Client: One arginine on this target stands out, with a tyrosine, a tryptophan and a glutamate from the binder all gathered around it. What are the two proteins?

Consultant: The target is a DUF4362 domain-containing protein from Jeotgalibacillus, and the sequence may be one domain of it. The binder is a nanobody, numbered sequentially along the chain shown.

Target: MVKKLTLLLTLLLLSACASNNLENTTEVKVSFWKGEEPGSKKDIIQEEKDVDVFVSSTADAEELEPARVIKTAPLLQYSLVQDEEVLDYHLWISENDEGYIQSLRPEESRTYQLDTSSIESLKNLLLENDNEVLLDEISFE
Starting binder: QVQLVESGGGLVQAGGSLRLSCAASGFESSDLSVYWYRQAPGKEREWVAAIHWFGDGTEYADSVKGRFTISRDNAKNTVYLQMNSLKPEDTAVYYCYVGLGRQYWGQGTQVTVSA

In silico complex, binder last:
């Protein structure tokens, strides 16, 4: 009679915590740009479902390959507010359904491309107000 | 045209204080997050403090918490870094920075803390 002790070791991938701790975001602060500079329109987003749109869009964005520098002024800046941290980003969304984000910290300031579902969710959230206008186009250097 | 000009650096004894200034032009400093970075000889540039575009949002690196205070004077369009209880390891060139699709850095101001 042979006893087999089978140790099932499941490898839990905790990549989300290792790469970015966005799940602690409690609110999103938004400042809309007008032309080449921030304008007067600001918003504070505290409803969990709306915060989650920003969090998931930020987390799901993929680094742009090849690396490029956006020449166009952003549509807005947003901040993911966490307990002890604030993560600042610029956001671009165009009428042509292109979207990008960039962290404001220089050591993390690569351009990331938003996926299609993130662009749709962000557009719906941001365009609830009839006054919102998307970028005509996004140009690179 | 976005410009940042740092000033206020100098030589100070350990335990002393300095106040750095970052004079901004080409944008309103209250509209953007402004960051302080420092670079010691032979080391990577490191983040020190931030003051965010929303009024009371300030952040500090662990190495300076409780000793450094970042603030903003909107009338002068200037961001300050008050540095207290200075240590020799605070010796570096200090830079202010903003991101506006591009990286904008000041020229830097030298801080030297003698033992």
């Amino acid at each position: 009679m042979v006893k087999k002790l089978t140790l099932l070791l499941t490898l839990l991938l905790l990549s989300a915590c290792a790469s970015n701790n966005l799940e602690n975001t409690t609110e999103v602060k938004v400042s809309f740009w007008k032309g080449e500079e921030p304008g007067s329109k600001k918003d504070i987003i505290q409803e969990e479902k709306d915060v989650d749109v920003f969090v998931s869009s930020t987390a799901d964005a993929e680094e742009l390959e090849p690396a490029r520098v956006i020449k166009t002024a952003p549509l807005l800046q947003y901040s993911l507010v966490q307990d002890e941290e604030v993560l600042d980003y610029h956001l671009w969304i165009s009428e042509n359904d292109e979207g990008y984000i960039q962290s404001l910290r220089p050591e993390e300031s690569r351009t990331y491309q938003l996926d299609t579902s993130s662009i749709e969710s962000l557009k719906n959230l941001l365009l609830e107000n009839d006054n919102e206008v998307l970028l005509d186009e996004i140009s690179f250097e | 045209q976005v410009q940042l000009v740092e000033s206020g650096g100098g030589l100070v004894q350990a335990g002393g204080s300095l106040r750095l200034s970052c004079a901004a032009s080409g944008f309103e400093s209250s509209d953007l997050s402004v960051y302080w970075y420092r670079q010691a000889p032979g080391k990577e540039r490191e983040w020190v403090a931030a003051i965010h575009w929303f009024g009371d949002g300030t952040e500090y690196a662990d190495s300076v918490k409780g000793r450094f205070t970042i603030s903003r004077d909107n009338a002068k369009n200037t961001v300050y870094l008050q540095m207290n209880s200075l240590k020799p390891e605070d010796t570096a060139v200090y830079y202010c920075y903003v991101g506006l699709g591009r990286q904008y850095w000041g020229q830097g101001t030298q801080v030297t803390v003698s033992a």

Client: So which residues meet at that arginine?

Consultant: The target's Arg105 packs against the binder's Tyr35 and Trp47 and forms a salt bridge with the binder's Glu59. Close by, the target's Asp88 takes hydrogen bonds with the binder's Ser33, Tyr35 and His52. All the structures and binding outcomes we discuss are computed; none is measured.

Client: Start with G57K, in CDR2. Is complex formation favoured or disfavoured?

Consultant: It is predicted to be favoured, by a large margin, so Lys57 joins the baseline. Gly57 makes no lasting contact with the target, whereas Lys57 packs on the target's Val86. The likely reason is reach: glycine has no side chain to offer, and lysine has a long one. The binder's Phe54 also gains packing on the target's Val81.

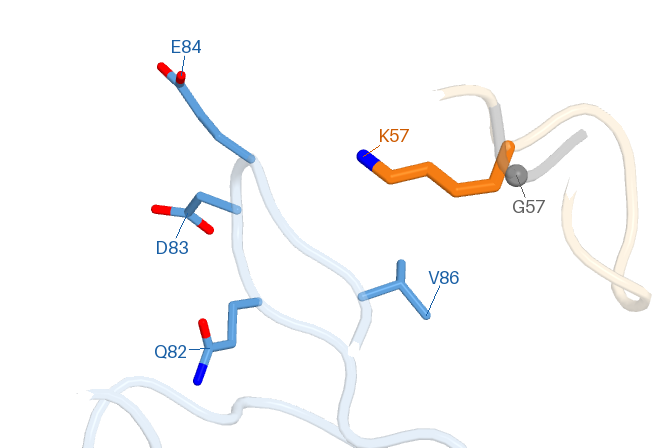
G57K in close-up, with the old side chain gray, the new one orange and the target's Gln82, Asp83, Glu84 and Val86 blue. Here and below, any dashes link polar atoms that lie close in one sampled model; only those that persist from model to model count as bonds in the text.

Client: Next, Y35I/E59D, one substitution in CDR1 and one in CDR2. Does this variant bind more tightly than the baseline?

Consultant: No, the prediction is much less tight binding, and the baseline stands. Tyr35 hydrogen-bonds to the target's Asp88 and packs on Leu104 and Arg105; Ile35 keeps only the Leu104 packing. Glu59 has a salt bridge with Arg105 and a hydrogen bond to the backbone of Val86, while Asp59 makes only glancing contact there. Perhaps both replacements lose polar partners, but the pair can't show which one matters more.

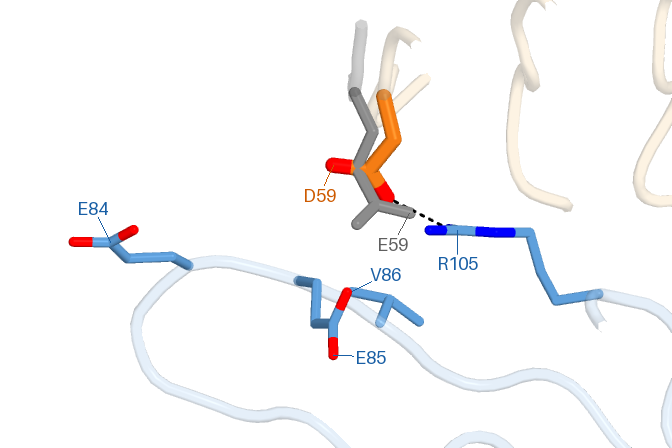
E59D in close-up, with the target's Glu84, Glu85, Val86 and Arg105.

Client: What about F54Y in CDR2? Does the binder do better with it?

Consultant: No, it is predicted to do much worse, so Phe54 stays. The contacts don't explain this: both Phe54 and Tyr54 pack on the target's Lys29, Ser79, Val81 and Val86. One possibility is that the added hydroxyl is poorly suited to a largely greasy spot.

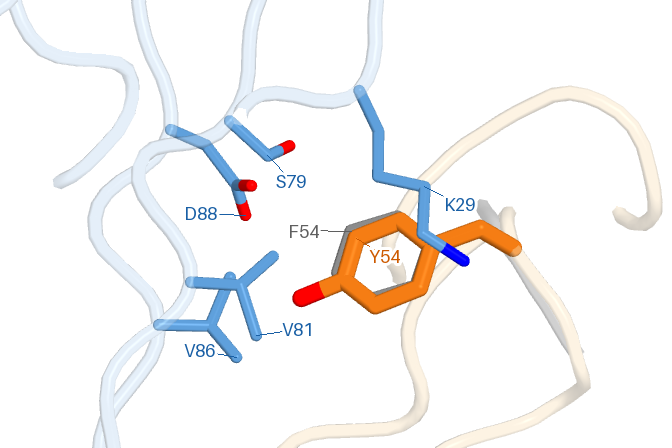
F54Y in close-up, with the target's Lys29, Ser79, Val81, Val86 and Asp88.

Client: Then H52Y, also in CDR2. Should I expect binding to stay intact or change?

Consultant: Expect a change for the worse, according to the prediction, and a clear one; His52 remains in the baseline. His52 packs on the target's Val86 and hydrogen-bonds to Asp88. Tyr52 packs on both residues and gains hydrogen bonds to the backbone of Val86 and to Arg105, but loses the one to Asp88. That loss may cost more than the new bonds return.

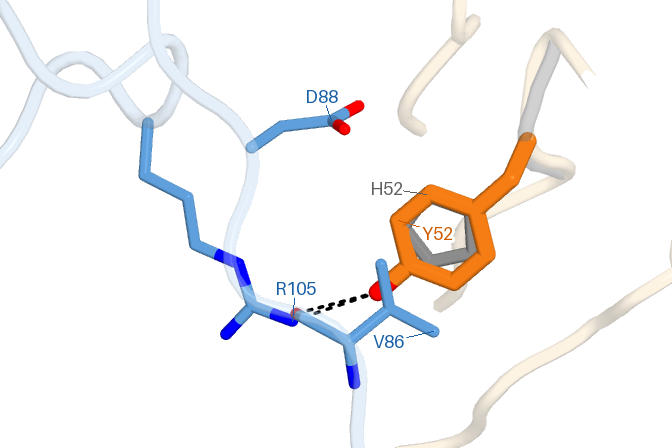
H52Y in close-up, with the target's Val86, Asp88 and Arg105.

Client: Moving to CDR3, how does G101T affect complex formation?

Consultant: Complex formation is predicted to be favoured, by a clear margin, and Thr101 enters the baseline. Gly101 only brushes the target, while Thr101 hydrogen-bonds to the target's Glu36. Having a side chain here at all may be what helps. Elsewhere, the binder's Asp31 picks up a salt bridge with the target's Lys42, and Leu32 packs on Pro38.

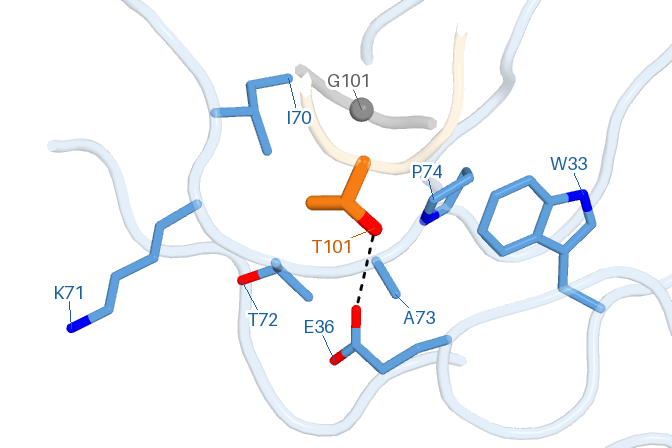
G101T in close-up, with the target's Trp33, Glu36 and the loop from Ile70 to Pro74.

Client: One position back in CDR3, does the L100I variant bind more tightly than this new baseline?

Consultant: No, it is predicted to bind much less tightly, and Leu100 is kept. The contacts give no reason. Leu100 packs on the target's Trp33, and Ile100 does too, even adding a backbone hydrogen bond to His90. The two side chains are equally greasy but differently branched, so shape may be the issue.

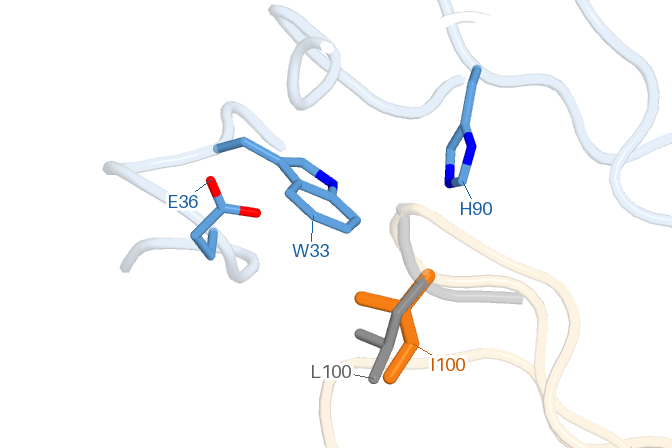
L100I in close-up, with the target's Trp33, Glu36 and His90.

Client: Now F27Y/Y35I, both in CDR1. Is the binder better with the pair?

Consultant: It is predicted to be much worse, so neither substitution is carried forward. Tyr27 packs on the target's Glu37 and Pro38, where Phe27 hardly reaches. Ile35 still packs on Arg105 but has no hydrogen bond to Asp88. The binder's Ser33 loses its bond to Asp88 as well, and Asp31 loses its packing on Pro38 and its backbone bond to Gln77. Weaker polar contact with Asp88 is a plausible cause, though the pair doesn't isolate either change.

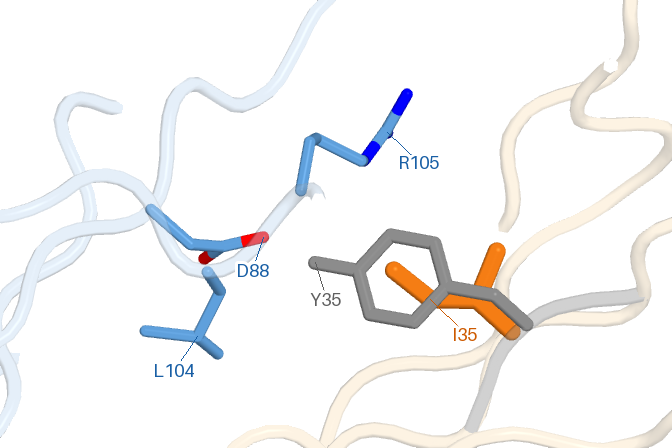
Y35I in close-up, with the target's Asp88, Leu104 and Arg105.

Client: The baseline has gained Thr101 since F54Y was first considered. With that in place, does F54Y leave binding intact or change it?

Consultant: It changes it for the worse, again by a large predicted margin, and Phe54 stays. This time the contacts do differ: Tyr54 packs only on the target's Lys29, giving up Ser79, Val81 and Val86. The binder's Glu59 also loses its hydrogen bond to the backbone of Val86. The same inference holds, that a polar hydroxyl suits this greasy patch poorly.

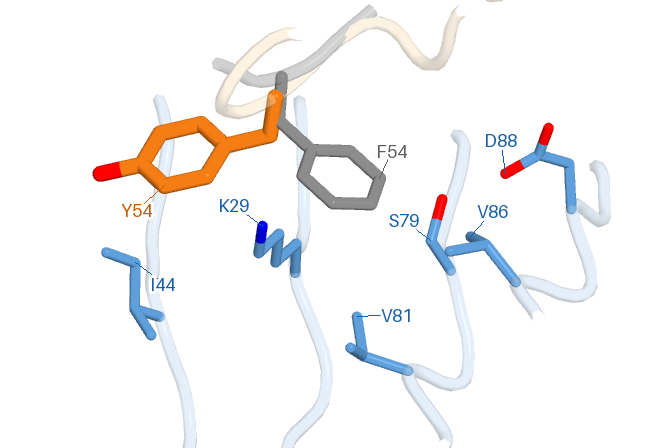
F54Y in close-up on the Thr101 background, with the target's Lys29, Ile44, Ser79, Val81, Val86 and Asp88.

Client: Consider D31L/L32V, neighbours in CDR1. Is complex formation favoured?

Consultant: Yes, it is predicted to be clearly favoured, and both substitutions enter the baseline. Asp31 has a salt bridge with the target's Lys42, which Leu31 cannot make. Leu31 does keep the packing on Pro38 and the backbone hydrogen bond to Gln77, and Val32 packs on Pro38 as Leu32 does. Greasy side chains may simply suit that proline, but the gain belongs to the pair and can't be divided.

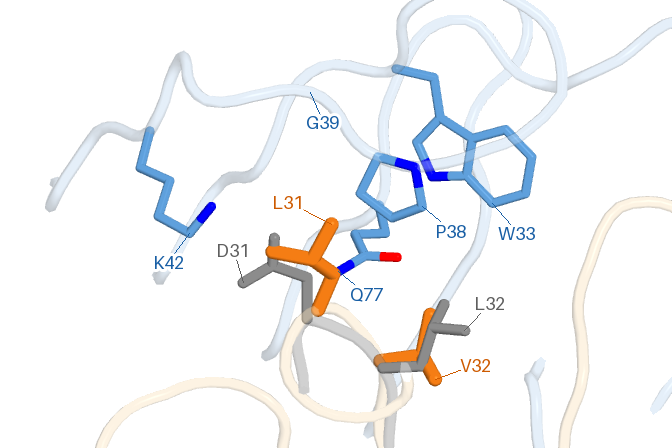
D31L and L32V in close-up, with the target's Trp33, Pro38, Gly39, Lys42 and Gln77.

Client: Does E28D, in CDR1, tighten binding relative to that baseline?

Consultant: Binding is predicted to be just as tight, so the baseline doesn't change. Glu28 only grazes the target's Glu37, and Asp28 makes no lasting contact. The charge is the same and the position sits at the margin, which probably explains the indifference. The binder's Gln103 does lose its packing on Pro106, with no visible penalty.

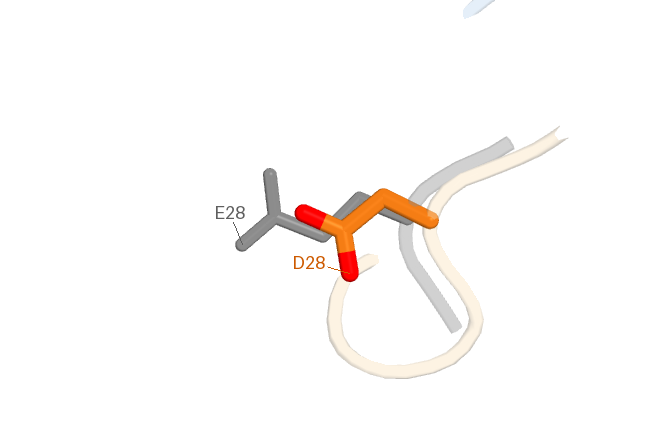
E28D in close-up, with no target residue near enough to be drawn.

Client: Back at position 101, is the binder better with T101V?

Consultant: It is predicted to be about the same, and Thr101 is retained. Val101 gives up the hydrogen bond to the target's Glu36 but packs on Trp33, Glu36 and Ala73. The binder's Gly99 loses a backbone hydrogen bond to His90. It seems that packing can stand in for the polar contact here.

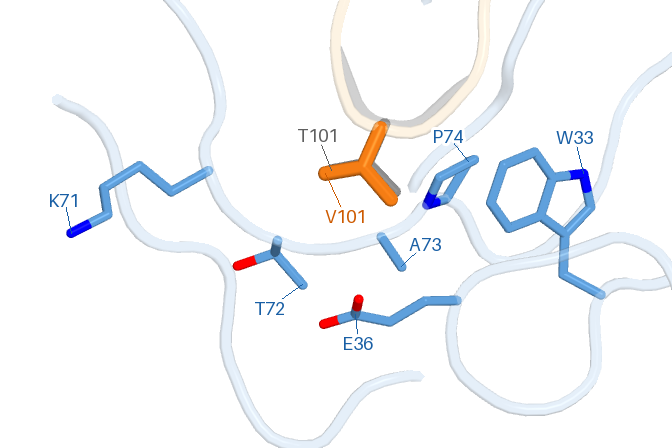
T101V in close-up, with the target's Trp33, Glu36, Lys71, Thr72, Ala73 and Pro74.

Client: And F27I in CDR1: is binding left intact, or changed?

Consultant: It is changed for the worse, by a clear predicted margin, so Phe27 stays. The contacts at this position don't account for it, since Ile27 packs on the target's Glu37, which Phe27 scarcely meets. The hydrogen bonds from Gly99 to His90 and from Thr101 to Glu36 disappear, yet T101V loses both without a predicted cost. The cause remains open.

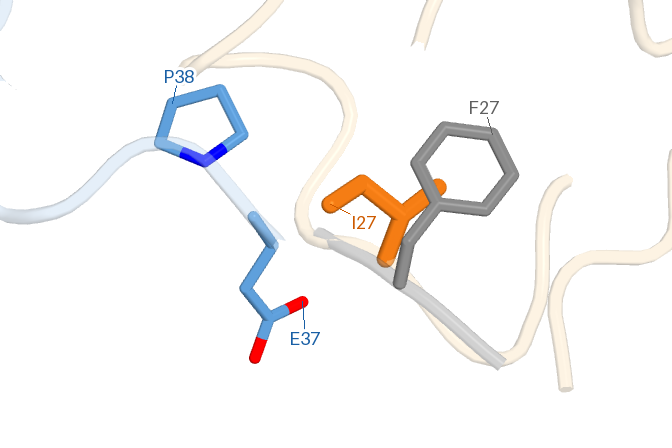
F27I in close-up, with the target's Glu37 and Pro38.

Client: Suppose CDR1 takes two positive charges, F27R/L31R. What happens to complex formation?

Consultant: It is predicted to be strongly disfavoured, and the baseline is unchanged. Arg27 forms a salt bridge with the target's Glu37. Arg31 packs on Pro38, Gly39 and Ser40 and keeps the backbone bond to Gln77. The same bonds from Gly99 and Thr101 are lost. Arg31 may be unwelcome near the positively charged Lys42, but the two arginines arrive together, so neither can be blamed alone.

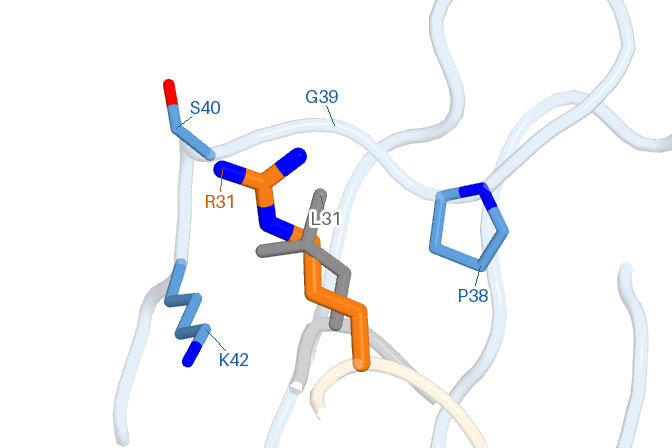
L31R in close-up, with the target's Pro38, Gly39, Ser40 and Lys42.

Client: What if position 31 is polar but uncharged, as in L31Q? Is binding tighter than the baseline's?

Consultant: It is predicted to be equally tight, so Leu31 remains. Gln31 keeps the packing on the target's Pro38 and the backbone bond to Gln77, and adds a hydrogen bond to Lys42. That extra bond may only offset what is lost with leucine's greasy surface.

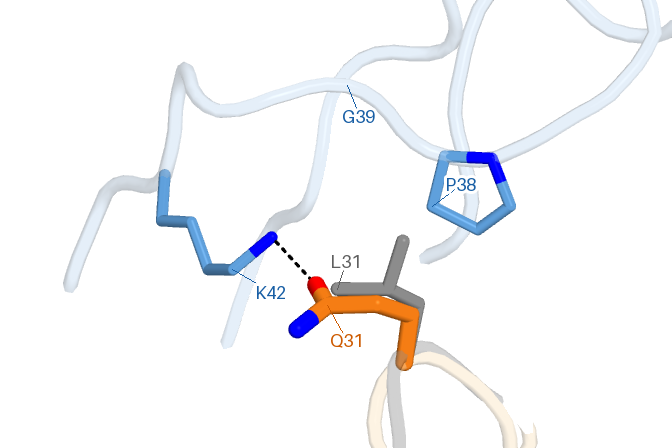
L31Q in close-up, with the target's Pro38, Gly39 and Lys42.

Client: Then V32T/E59F, spanning CDR1 and CDR2. Does the binder improve?

Consultant: No, it is predicted to be much worse, and the baseline holds. Thr32 scarcely meets the target's Pro38, on which Val32 packs. Phe59 packs on Glu84, Glu85 and Val86 but has neither the salt bridge with Arg105 nor the hydrogen bond to the backbone of Val86. The binder's Tyr35 and Trp47 also come away from Arg105. Losing the negative charge beside that arginine is a likely factor, though the variant doesn't separate the two substitutions.

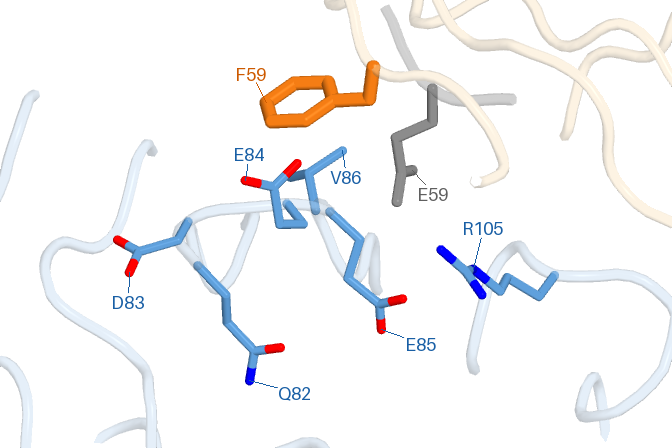
E59F in close-up, with the target's Gln82, Asp83, Glu84, Glu85, Val86 and Arg105.

Client: Where does that leave the design?

Consultant: The best design carries D31L, L32V, G57K and G101T, and is predicted to bind far better than the starting one.

Final binder: QVQLVESGGGLVQAGGSLRLSCAASGFESSLVSVYWYRQAPGKEREWVAAIHWFGDKTEYADSVKGRFTISRDNAKNTVYLQMNSLKPEDTAVYYCYVGLTRQYWGQGTQVTVSA

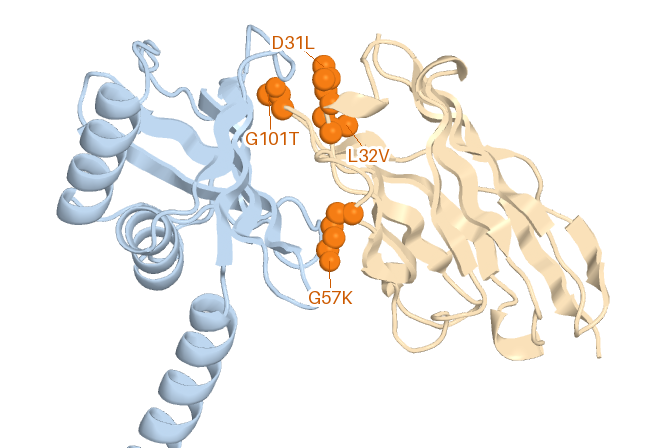
The whole final complex, target pale blue and binder pale orange, with the side chains that differ from the start as orange spheres.

Client: What, then, does this target want from a binder?

Consultant: The predictions favour phenylalanine at 54, against the target's Lys29, Ser79, Val81 and Val86; tyrosine there fares badly twice. They favour histidine at 52, bonded to Asp88, and leucine at 100, against Trp33, where even isoleucine is a poor swap. Position 57 rewards a long side chain such as lysine over glycine. Position 101 rewards threonine over glycine, and valine serves equally well.

Around Arg105 and Asp88, keep Tyr35 and Glu59. Every variant that changes either is predicted to be much worse, though always with a second substitution alongside, so the case is strong but not isolated. Near Pro38, leucine at 31 with valine at 32 works as a pair. Glutamine at 31 is tolerated, while arginine there is doubtful, having been tried only together with F27R. Phenylalanine at 27 is better kept than replaced by isoleucine, for reasons the contacts don't reveal. Position 28 matters little, at least between glutamate and aspartate.

Above all, avoid trading a well-matched side chain for a near relative just because the contacts look similar.